# Design review of a minibinder against ribonuclease inhibitor

The target was ribonuclease inhibitor from Otophysi.

Target sequence: MILSSKKHPRSTVRLYDCGATDEDCASLTLALRSNPSHLRQLDLSLNKIGNSGVTLLSAVLEDPHCKLEKLRLSDCGVTDEGCAALVSALRSNPSHLKELNLSRNKLGQSGIKLLSDLKNDPHYKLKTLR

Starting binder: ELRITHEVDEDEDGRITIVTKGVSEDLRSVIITRNGRPRRYRVIEIQRISAKGDLYLLDLEPEQ

Backbone model:
């Protein structure tokens, strides 16, 4: 039982275009917080989770044990508001992110500036932004 | 059998975890197509994580 049901570390979590919503993000957030120090890659692209979903996911990113390296939220219905919440969470837990993909979201001038400032911050070693 | 198509980096070939909806607890394999290349994964564990019972977390391991 224990070996067959054991909680293997989850380093990569992907949610592929399955109709996930912001409400689903609340459930996902609870599941991910049980083992945040092993999460390295999170891809929720093509799910319309919106600013609300991103805000809920920011709680995982704020956890000081979170060492996420790749975050992909392409075409997720994120606007400047969600981008601000995301950047704020990343700044409160700086250090490990190498890739951030927010392509195909409707970011305005303020969202773009927040991301540019994050990329130019010497505390972050982003290889890929957008 | 579940089929997923997504463009992702090819260098992530080990165990992966996906979250999806509407799967049977009897699911044994998942095919994930990356950059046009299908790869079969064996389902190691299925965990229901939604209060509504519709969202599942799947732990997957590559098949040979």
């Amino acid at each position: 039982m224990i070996l067959s049901s054991k909680k293997h570390p989850r380093s990569t979590v992907r949610l592929y275009d399955c109709g996930a919503t912001d409400e689903d993000c609340a459930s996902l957030t609870l599941a991910l917080r049980s083992n945040p120090s092993h999460l390295r890659q999170l891809d929720l692209s093509l799910n319309k989770i919106g600013n609300s979903g991103v805000t809920l996911l920011s709680a995982v990113l704020e956890d000081p044990h979170c060492k996420l390296e790749k975050l992909r939220l392409s075409d997720c219905g994120v606007t400047d508001e969600g981008c601000a919440a995301l950047v704020s969470a990343l700044r409160s837990n700086p250090s490990h992110l190498k890739e951030l993909n927010l392509s195909r979201n409707k970011l305005g001038q303020s969202g773009i500036k927040l991301l540019s400032d994050l990329k130019n911050d010497p505390h972050y070693k982003l290889k890929t932004l957008r | 059998e579940l089929r997923i198509t997504h463009e992702v980096d090819e260098d992530e070939d080990g165990r992966i975890t996906i979250v999806t909806k509407g799967v049977s607890e009897d699911l044994r394999s998942v095919i994930i197509t990356r950059n046009g290349r299908p790869r079969r994964y064996r389902v190691i564990e299925i965990q229901r994580i939604s209060a509504k019972g519709d969202l599942y977390l799947l732990d997957l391991e590559p098949e040979q």

All structures and binding effects here are computed estimates that only experiments could confirm.

## The second strand and the loop before it

Thr17 to Asp likely disfavored complex formation relative to the starting binder, the initial reference. On the binder's second strand, Thr17 had packed against target Arg10 and Val13 and formed backbone hydrogen bonds with Thr12 and Arg14. The mutant could not be placed reliably on the target. Aspartate is charged and a poor strand former, so it may have unsettled this pairing.

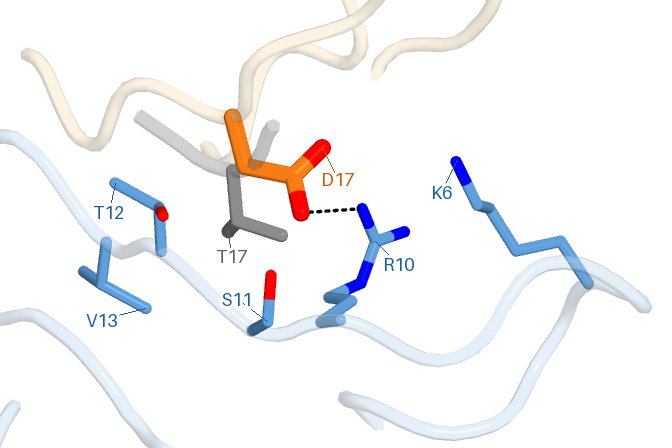
Thr17 to Asp near target Arg10, Thr12 and Val13, with the old side chain gray, the new one orange and target residues blue. The close-ups each come from a single predicted structure, whose polar contacts are dashed; the text follows the consensus of the predictions, so the two can differ.

After Glu12 to Asp, the predicted affinity was about the same. The shorter loop side chain exchanged a hydrogen bond to target Gln41 for a salt bridge with Arg14, plausibly an even trade. The reference kept Glu12.

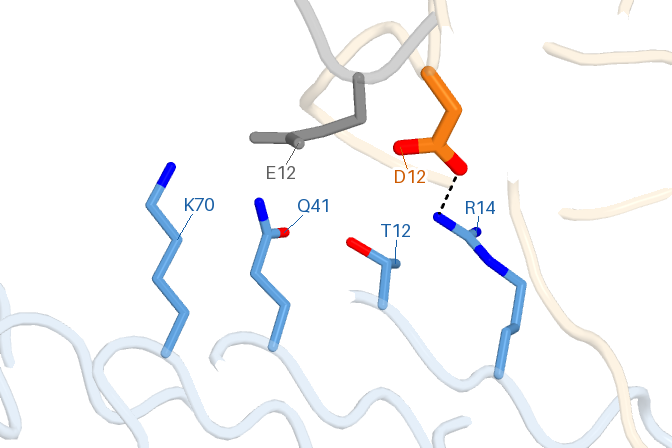
Glu12 to Asp, with target Thr12, Arg14, Gln41 and Lys70.

Carrying Thr20 to Tyr, the binder was predicted to interact with the target more strongly than the reference did. Thr20, on the second strand, had only grazed target Leu15 and Cys18, and the tyrosine made no consistent contact in this model. Elsewhere, binder Ile32 gained packing on target Tyr16 and binder Asp59 on target Arg10, while binder Asp54 approached the like-charged target Asp24. The benefit may have been indirect, since tyrosine suits a strand. This mutant became the reference.

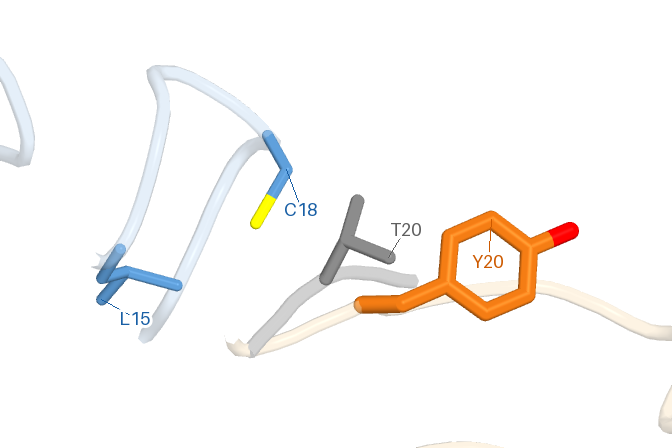
Thr20 to Tyr, with target Leu15 and Cys18.

## Around target Tyr16 and Asp24

His6 to Gly likely left complex formation essentially unaffected. The loop histidine's packing on target Tyr16 disappeared and the binder shifted, also losing the Tyr16 contacts of its Ile18 and Ile32 and a hydrogen bond to target His8. New bonds may have compensated: binder Asp9 reached target Thr12 and Arg72, and binder Asp11 reached target Ser11. The edit was not kept.

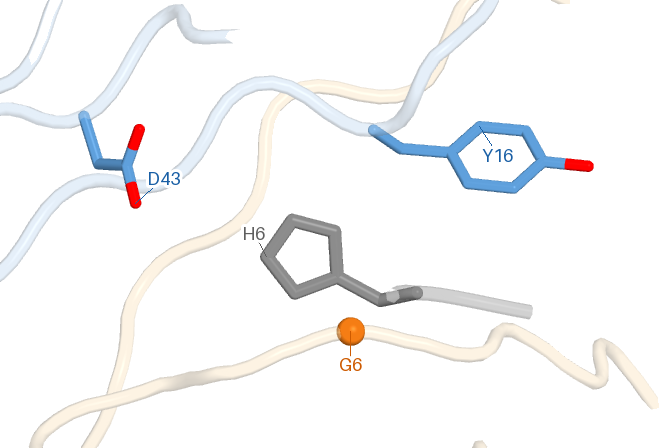
His6 to Gly, with target Tyr16 and Asp43.

After Leu55 to Phe, the computed affinity was lower. Leu55, on the binder's fifth strand, had rested against Asp24 in a target helix, and the mutant gave no dependable model of the complex. A rigid aromatic ring may have been too bulky for that space. Leucine stayed.

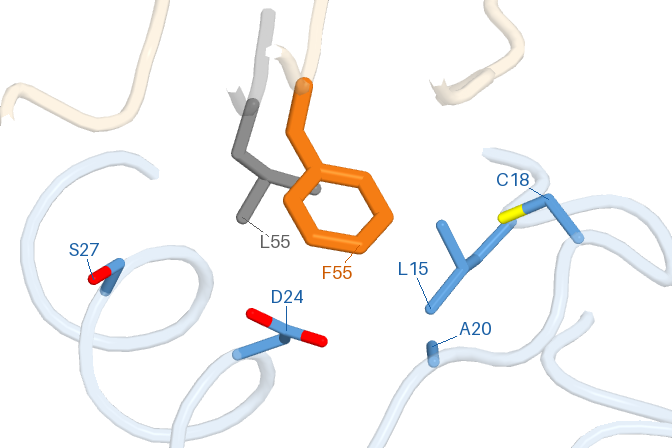
Leu55 to Phe, with target Leu15, Cys18, Ala20, Asp24 and Ser27.

## The flanks of the interface

Carrying Glu12 to Gln and Ile44 to His, the binder had a weaker predicted interaction than the reference. Glu12 had hydrogen-bonded to target Gln41, and Ile44, on the fourth strand, had packed on target His8. The mutant's placement was uncertain. Removing the loop's negative charge or making the strand residue more polar could each have mattered, and neither edit was kept.

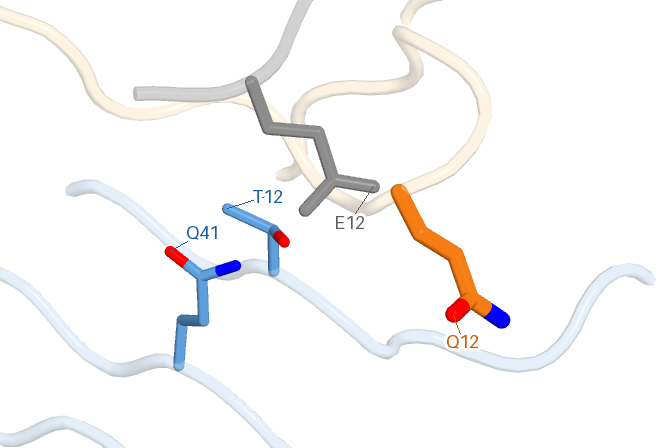
Glu12 to Gln laid onto the earlier design's pose, with target Thr12 and Gln41.

His6 to Gly together with Gly53 to Thr likely favored complex formation. In place of a loop glycine with no steady contact, Thr53 hydrogen-bonded to target Asp24 and packed on Ser27, a natural role for a small hydroxyl side chain beside a polar helix face. Gly6 only brushed target Tyr16, where histidine had packed.

The binder also shifted. Its Glu7 gained a backbone hydrogen bond to target Tyr16, and its Asp9 engaged target Arg14 and Gln41, while some packing on target Thr12, Tyr16 and Leu28 was lost. Because Gly6 alone had been neutral, Thr53 probably mattered, though it may have needed the glycine. Both edits entered the reference.

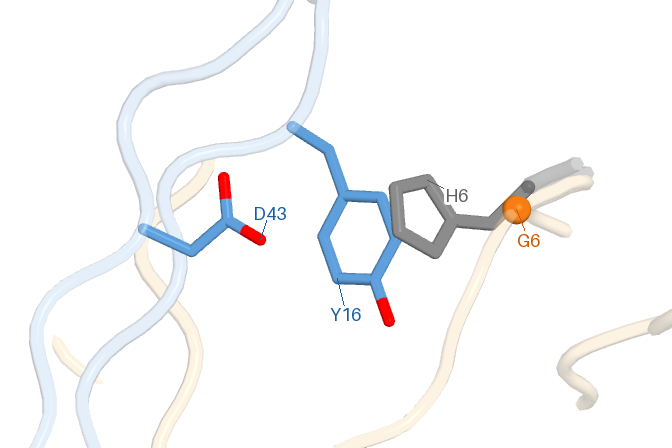
His6 to Gly in the double mutant, with target Tyr16 and Asp43.

After Val8 to Pro and Ile49 to Val, the predicted affinity was far lower, and no trustworthy complex emerged. Val8 had lightly touched target Arg14 and Tyr16, while Ile49, in another loop, had packed on target Leu28. Proline could have distorted the first loop, and the shorter valine could have loosened a hydrophobic contact. This mutant could not separate the two, and both were dropped.

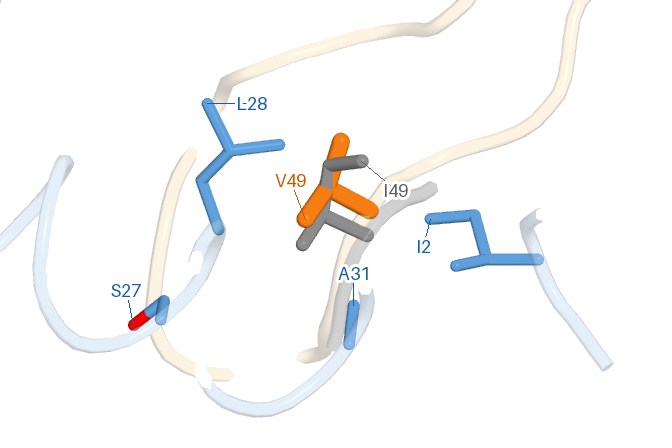
Ile49 to Val, with target Ile2, Ser27, Leu28 and Ala31.

Carrying Asp9 to Leu, the binder roughly matched the reference in predicted strength. The loop aspartate had formed salt bridges with target Arg14 and Arg72 and a hydrogen bond with Gln41, but it also lay near the negative Asp43. Leucine simply packed on target Thr12 and Gln41. That packing and the relief of repulsion may have offset the lost polar bonds. Asp9 stayed.

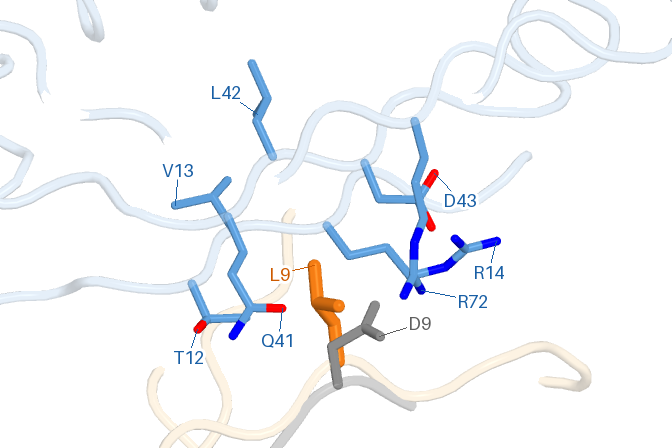
Asp9 to Leu, with target Thr12, Arg14, Gln41, Asp43 and Arg72.

## Facing the target helix

Lys52 to His likely made little difference to complex formation. Both side chains only skimmed target Ser27 from their loop, so there seemed to be little to gain or lose. The reference was unchanged.

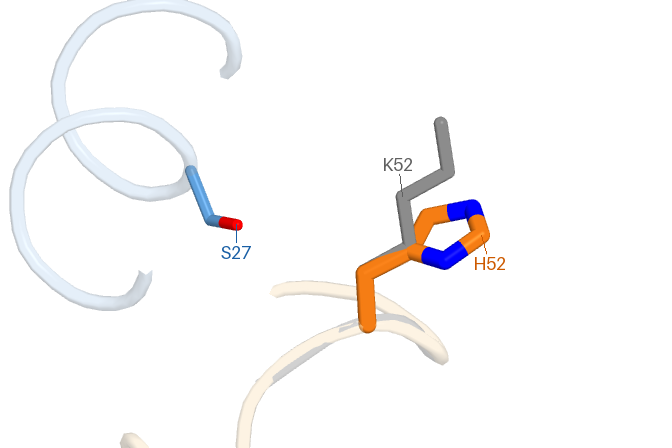
Lys52 to His, with target Ser27.

After Leu55 to Phe, now in the reference containing Gly6 and Thr53, the computed affinity was far lower. Leucine had still packed on target Asp24, and phenylalanine again left the binder without a credible placement. A second loss supported the inference that the ring fitted poorly here, and the edit was discarded.

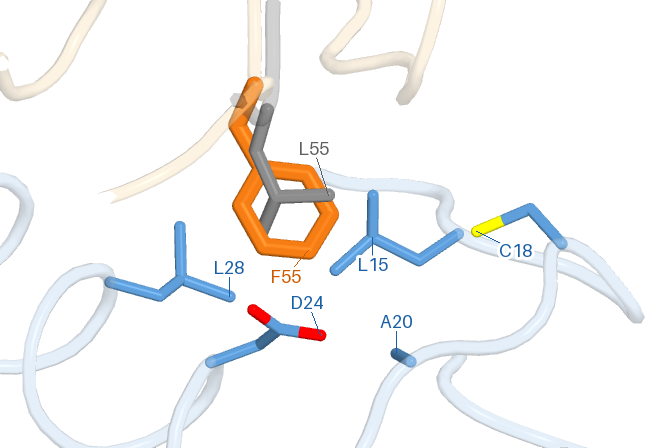
Leu55 to Phe, with target Leu15, Cys18, Ala20, Asp24 and Leu28.

## Target Arg14, Tyr16 and the binder's first strand and loop

Carrying Ile4 to Leu and Val19 to Gln, the binder was predicted to interact far more weakly than the reference. Ile4, on the first strand, had packed on target Tyr16. Val19, on the second, had packed on target Leu15 and paired its backbone with Arg14 and Tyr16. The mutant could not be positioned with confidence. Both edits removed beta-branched residues, which favor strands, and glutamine also put a polar group at a hydrophobic contact. Their shares of the loss were unresolved, and neither was kept.

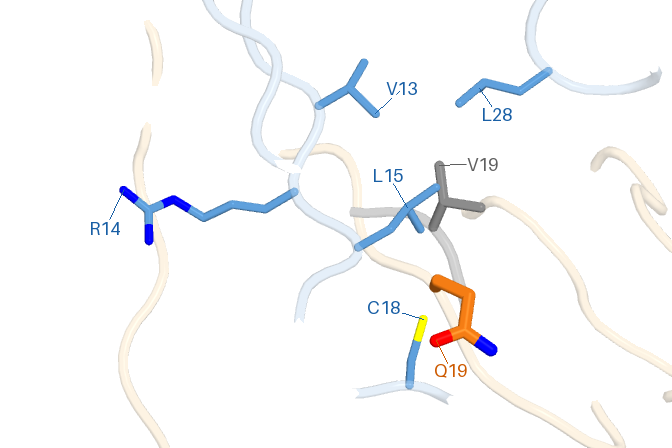
Val19 to Gln, with target Val13, Arg14, Leu15, Cys18 and Leu28.

Ile4 to Pro likely disfavored complex formation strongly. Isoleucine had lain against target Tyr16, whereas the mutant yielded no reliable arrangement. Proline lacks an amide hydrogen and restricts the backbone, so it may have disrupted the first strand. Ile4 stayed.

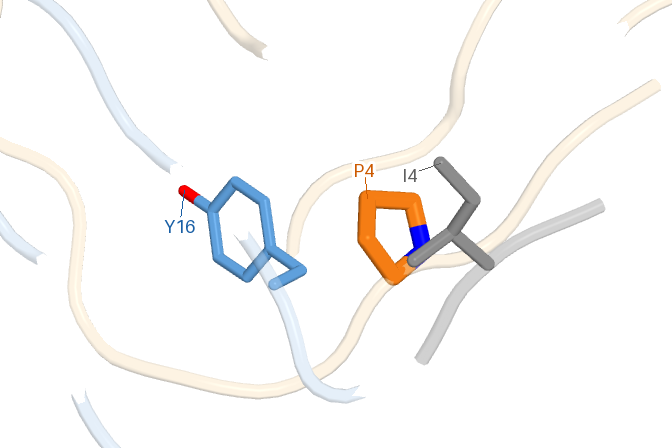
Ile4 to Pro, with target Tyr16.

After Ile4 to Pro combined with Asp9 to Leu, the predicted affinity was far lower. Pro4 still packed on target Tyr16, and Leu9 replaced the aspartate's polar bonds with packing on target Thr12, Gln41 and Arg72. Binder Glu7 lost its backbone bond to target Tyr16 and binder Leu57 left target Arg10, although the binder gained some packing on the helix. Given the single mutants, proline was the probable cause. The pair was dropped.

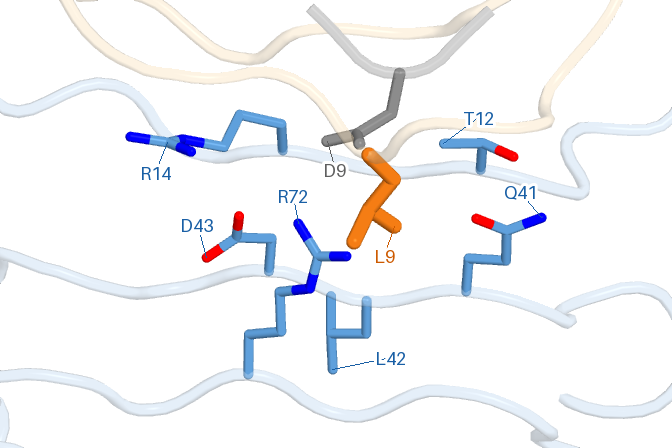
Asp9 to Leu in the double mutant, with target Thr12, Arg14, Gln41 and Arg72.

Carrying Asp11 to Thr, the binder formed a stronger predicted interaction than the reference. The loop aspartate had hydrogen-bonded to target His8, whereas threonine made only glancing contact with Thr12. Binder Asp9 also lost its packing on target Gln41 and its salt bridge with Arg72. These contacts did not explain the gain, though removing a charge from this very acidic loop may have helped. The mutant became the reference.

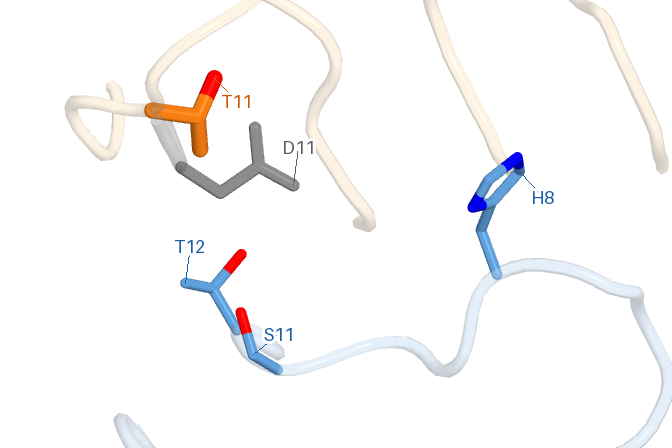
Asp11 to Thr, with target His8, Ser11 and Thr12.

Ile4 to Pro, on this new reference, likely disfavored complex formation by a wide margin. Like isoleucine, proline packed on target Tyr16, but binder Glu7 lost its backbone bond to that residue and binder Asp9 lost target Thr12 and Arg14. New contacts with target Gly19 and Ile2 apparently did not compensate. This again suggested a backbone problem, and Ile4 was retained.

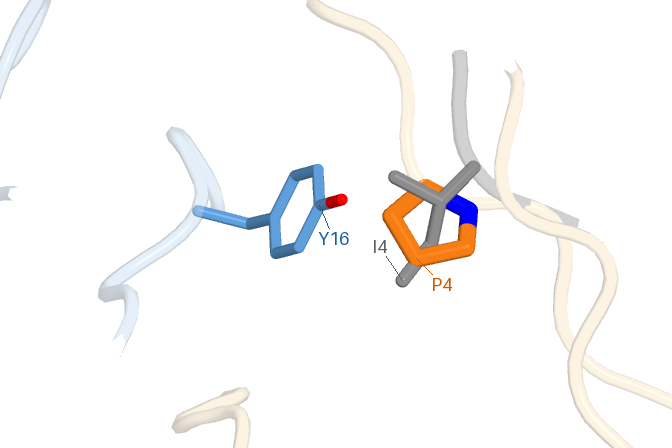
Ile4 to Pro, with target Tyr16.

After Val8 to Pro alone, the computed affinity was far lower. Valine's slight contact with target Tyr16 vanished, as did the salt bridge from binder Asp9 to target Arg14, while contacts with target Gly19 and Ile2 appeared. Since leucine had been tolerated at position 9, altered loop shape seemed a better explanation than the lost bridge. Proline might also have sufficed for the earlier loss alongside Val49. Val8 stayed.

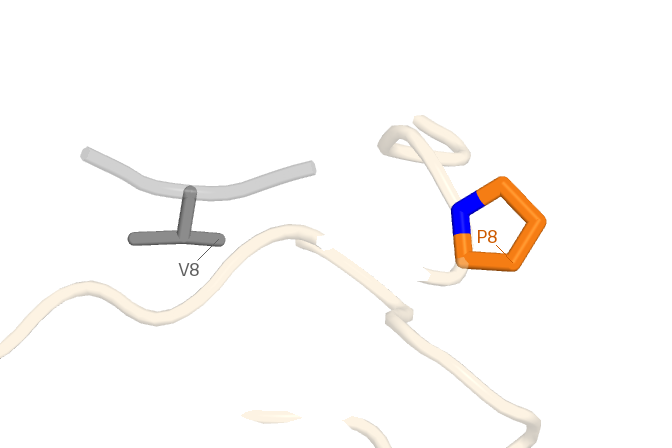
Val8 to Pro, with the old binder laid onto the new pose and no target residue near enough to draw.

Carrying Glu7 to Pro, the binder had a far weaker predicted interaction than the reference. Packing on target Arg14 and Tyr16 replaced the backbone hydrogen bond to Tyr16. Binder Glu10 and Ile32 also reached target Tyr16 and binder Gln47 reached target Ile2, while binder Asp9 left target Thr12. The added contacts apparently could not make up for the lost bond and a stiffer loop, and the edit was not kept.

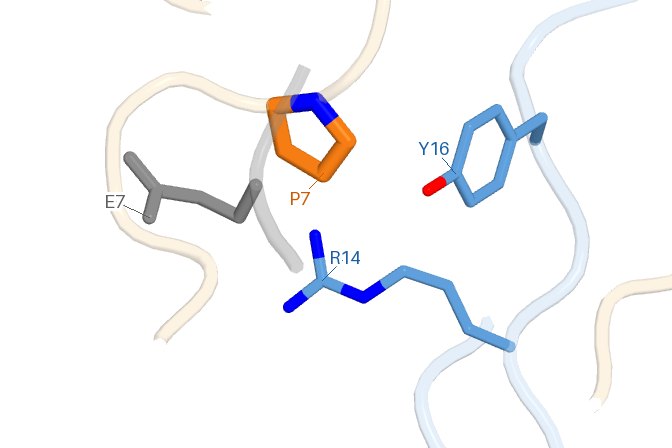
Glu7 to Pro, with target Arg14 and Tyr16.

## The resulting design and the target's preferences

The best design combined His6 to Gly, Asp11 to Thr, Thr20 to Tyr and Gly53 to Thr. It was predicted to bind far better than the starting binder, with a confidently modelled interface.

Final binder: ELRITGEVDETEDGRITIVYKGVSEDLRSVIITRNGRPRRYRVIEIQRISAKTDLYLLDLEPEQ

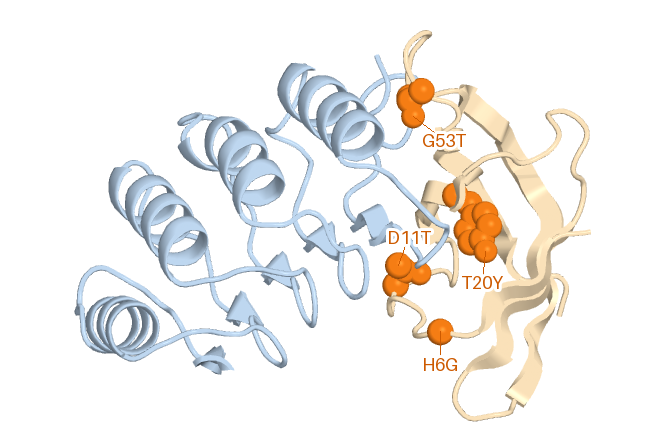
The final complex, with the target pale blue, the binder pale orange and side chains that differ from the start as orange spheres.

The predictions favored a binder whose second strand paired with the target's backbone at Arg14 and Tyr16, using the beta-branched Thr17 and Val19, the latter packed on Leu15. Binder Ile4, Ile18 and Tyr20 supplied nonpolar surface against target Tyr16, with Tyr20 also touching target Cys18 in the final model. The backbone of binder Glu7 added a hydrogen bond to target Tyr16.

At the target helix, the models favored moderately sized side chains: binder Leu55 against Asp24, Ile49 against Leu28, and the hydroxyl-bearing Thr53 at Asp24 and Ser27. Complementary charges completed the interface, with binder Lys21 pairing with target Asp24, and binder Glu45 and Asp59 with target Arg10, although these were never varied.

Binder positions 6, 9, 12 and 52 tolerated the single edits tried, and threonine was preferred to aspartate at 11. The predictions argued for avoiding aspartate at 17, phenylalanine at 55 and proline at 4, 7 or 8, where backbone shape appeared to matter more than added contact.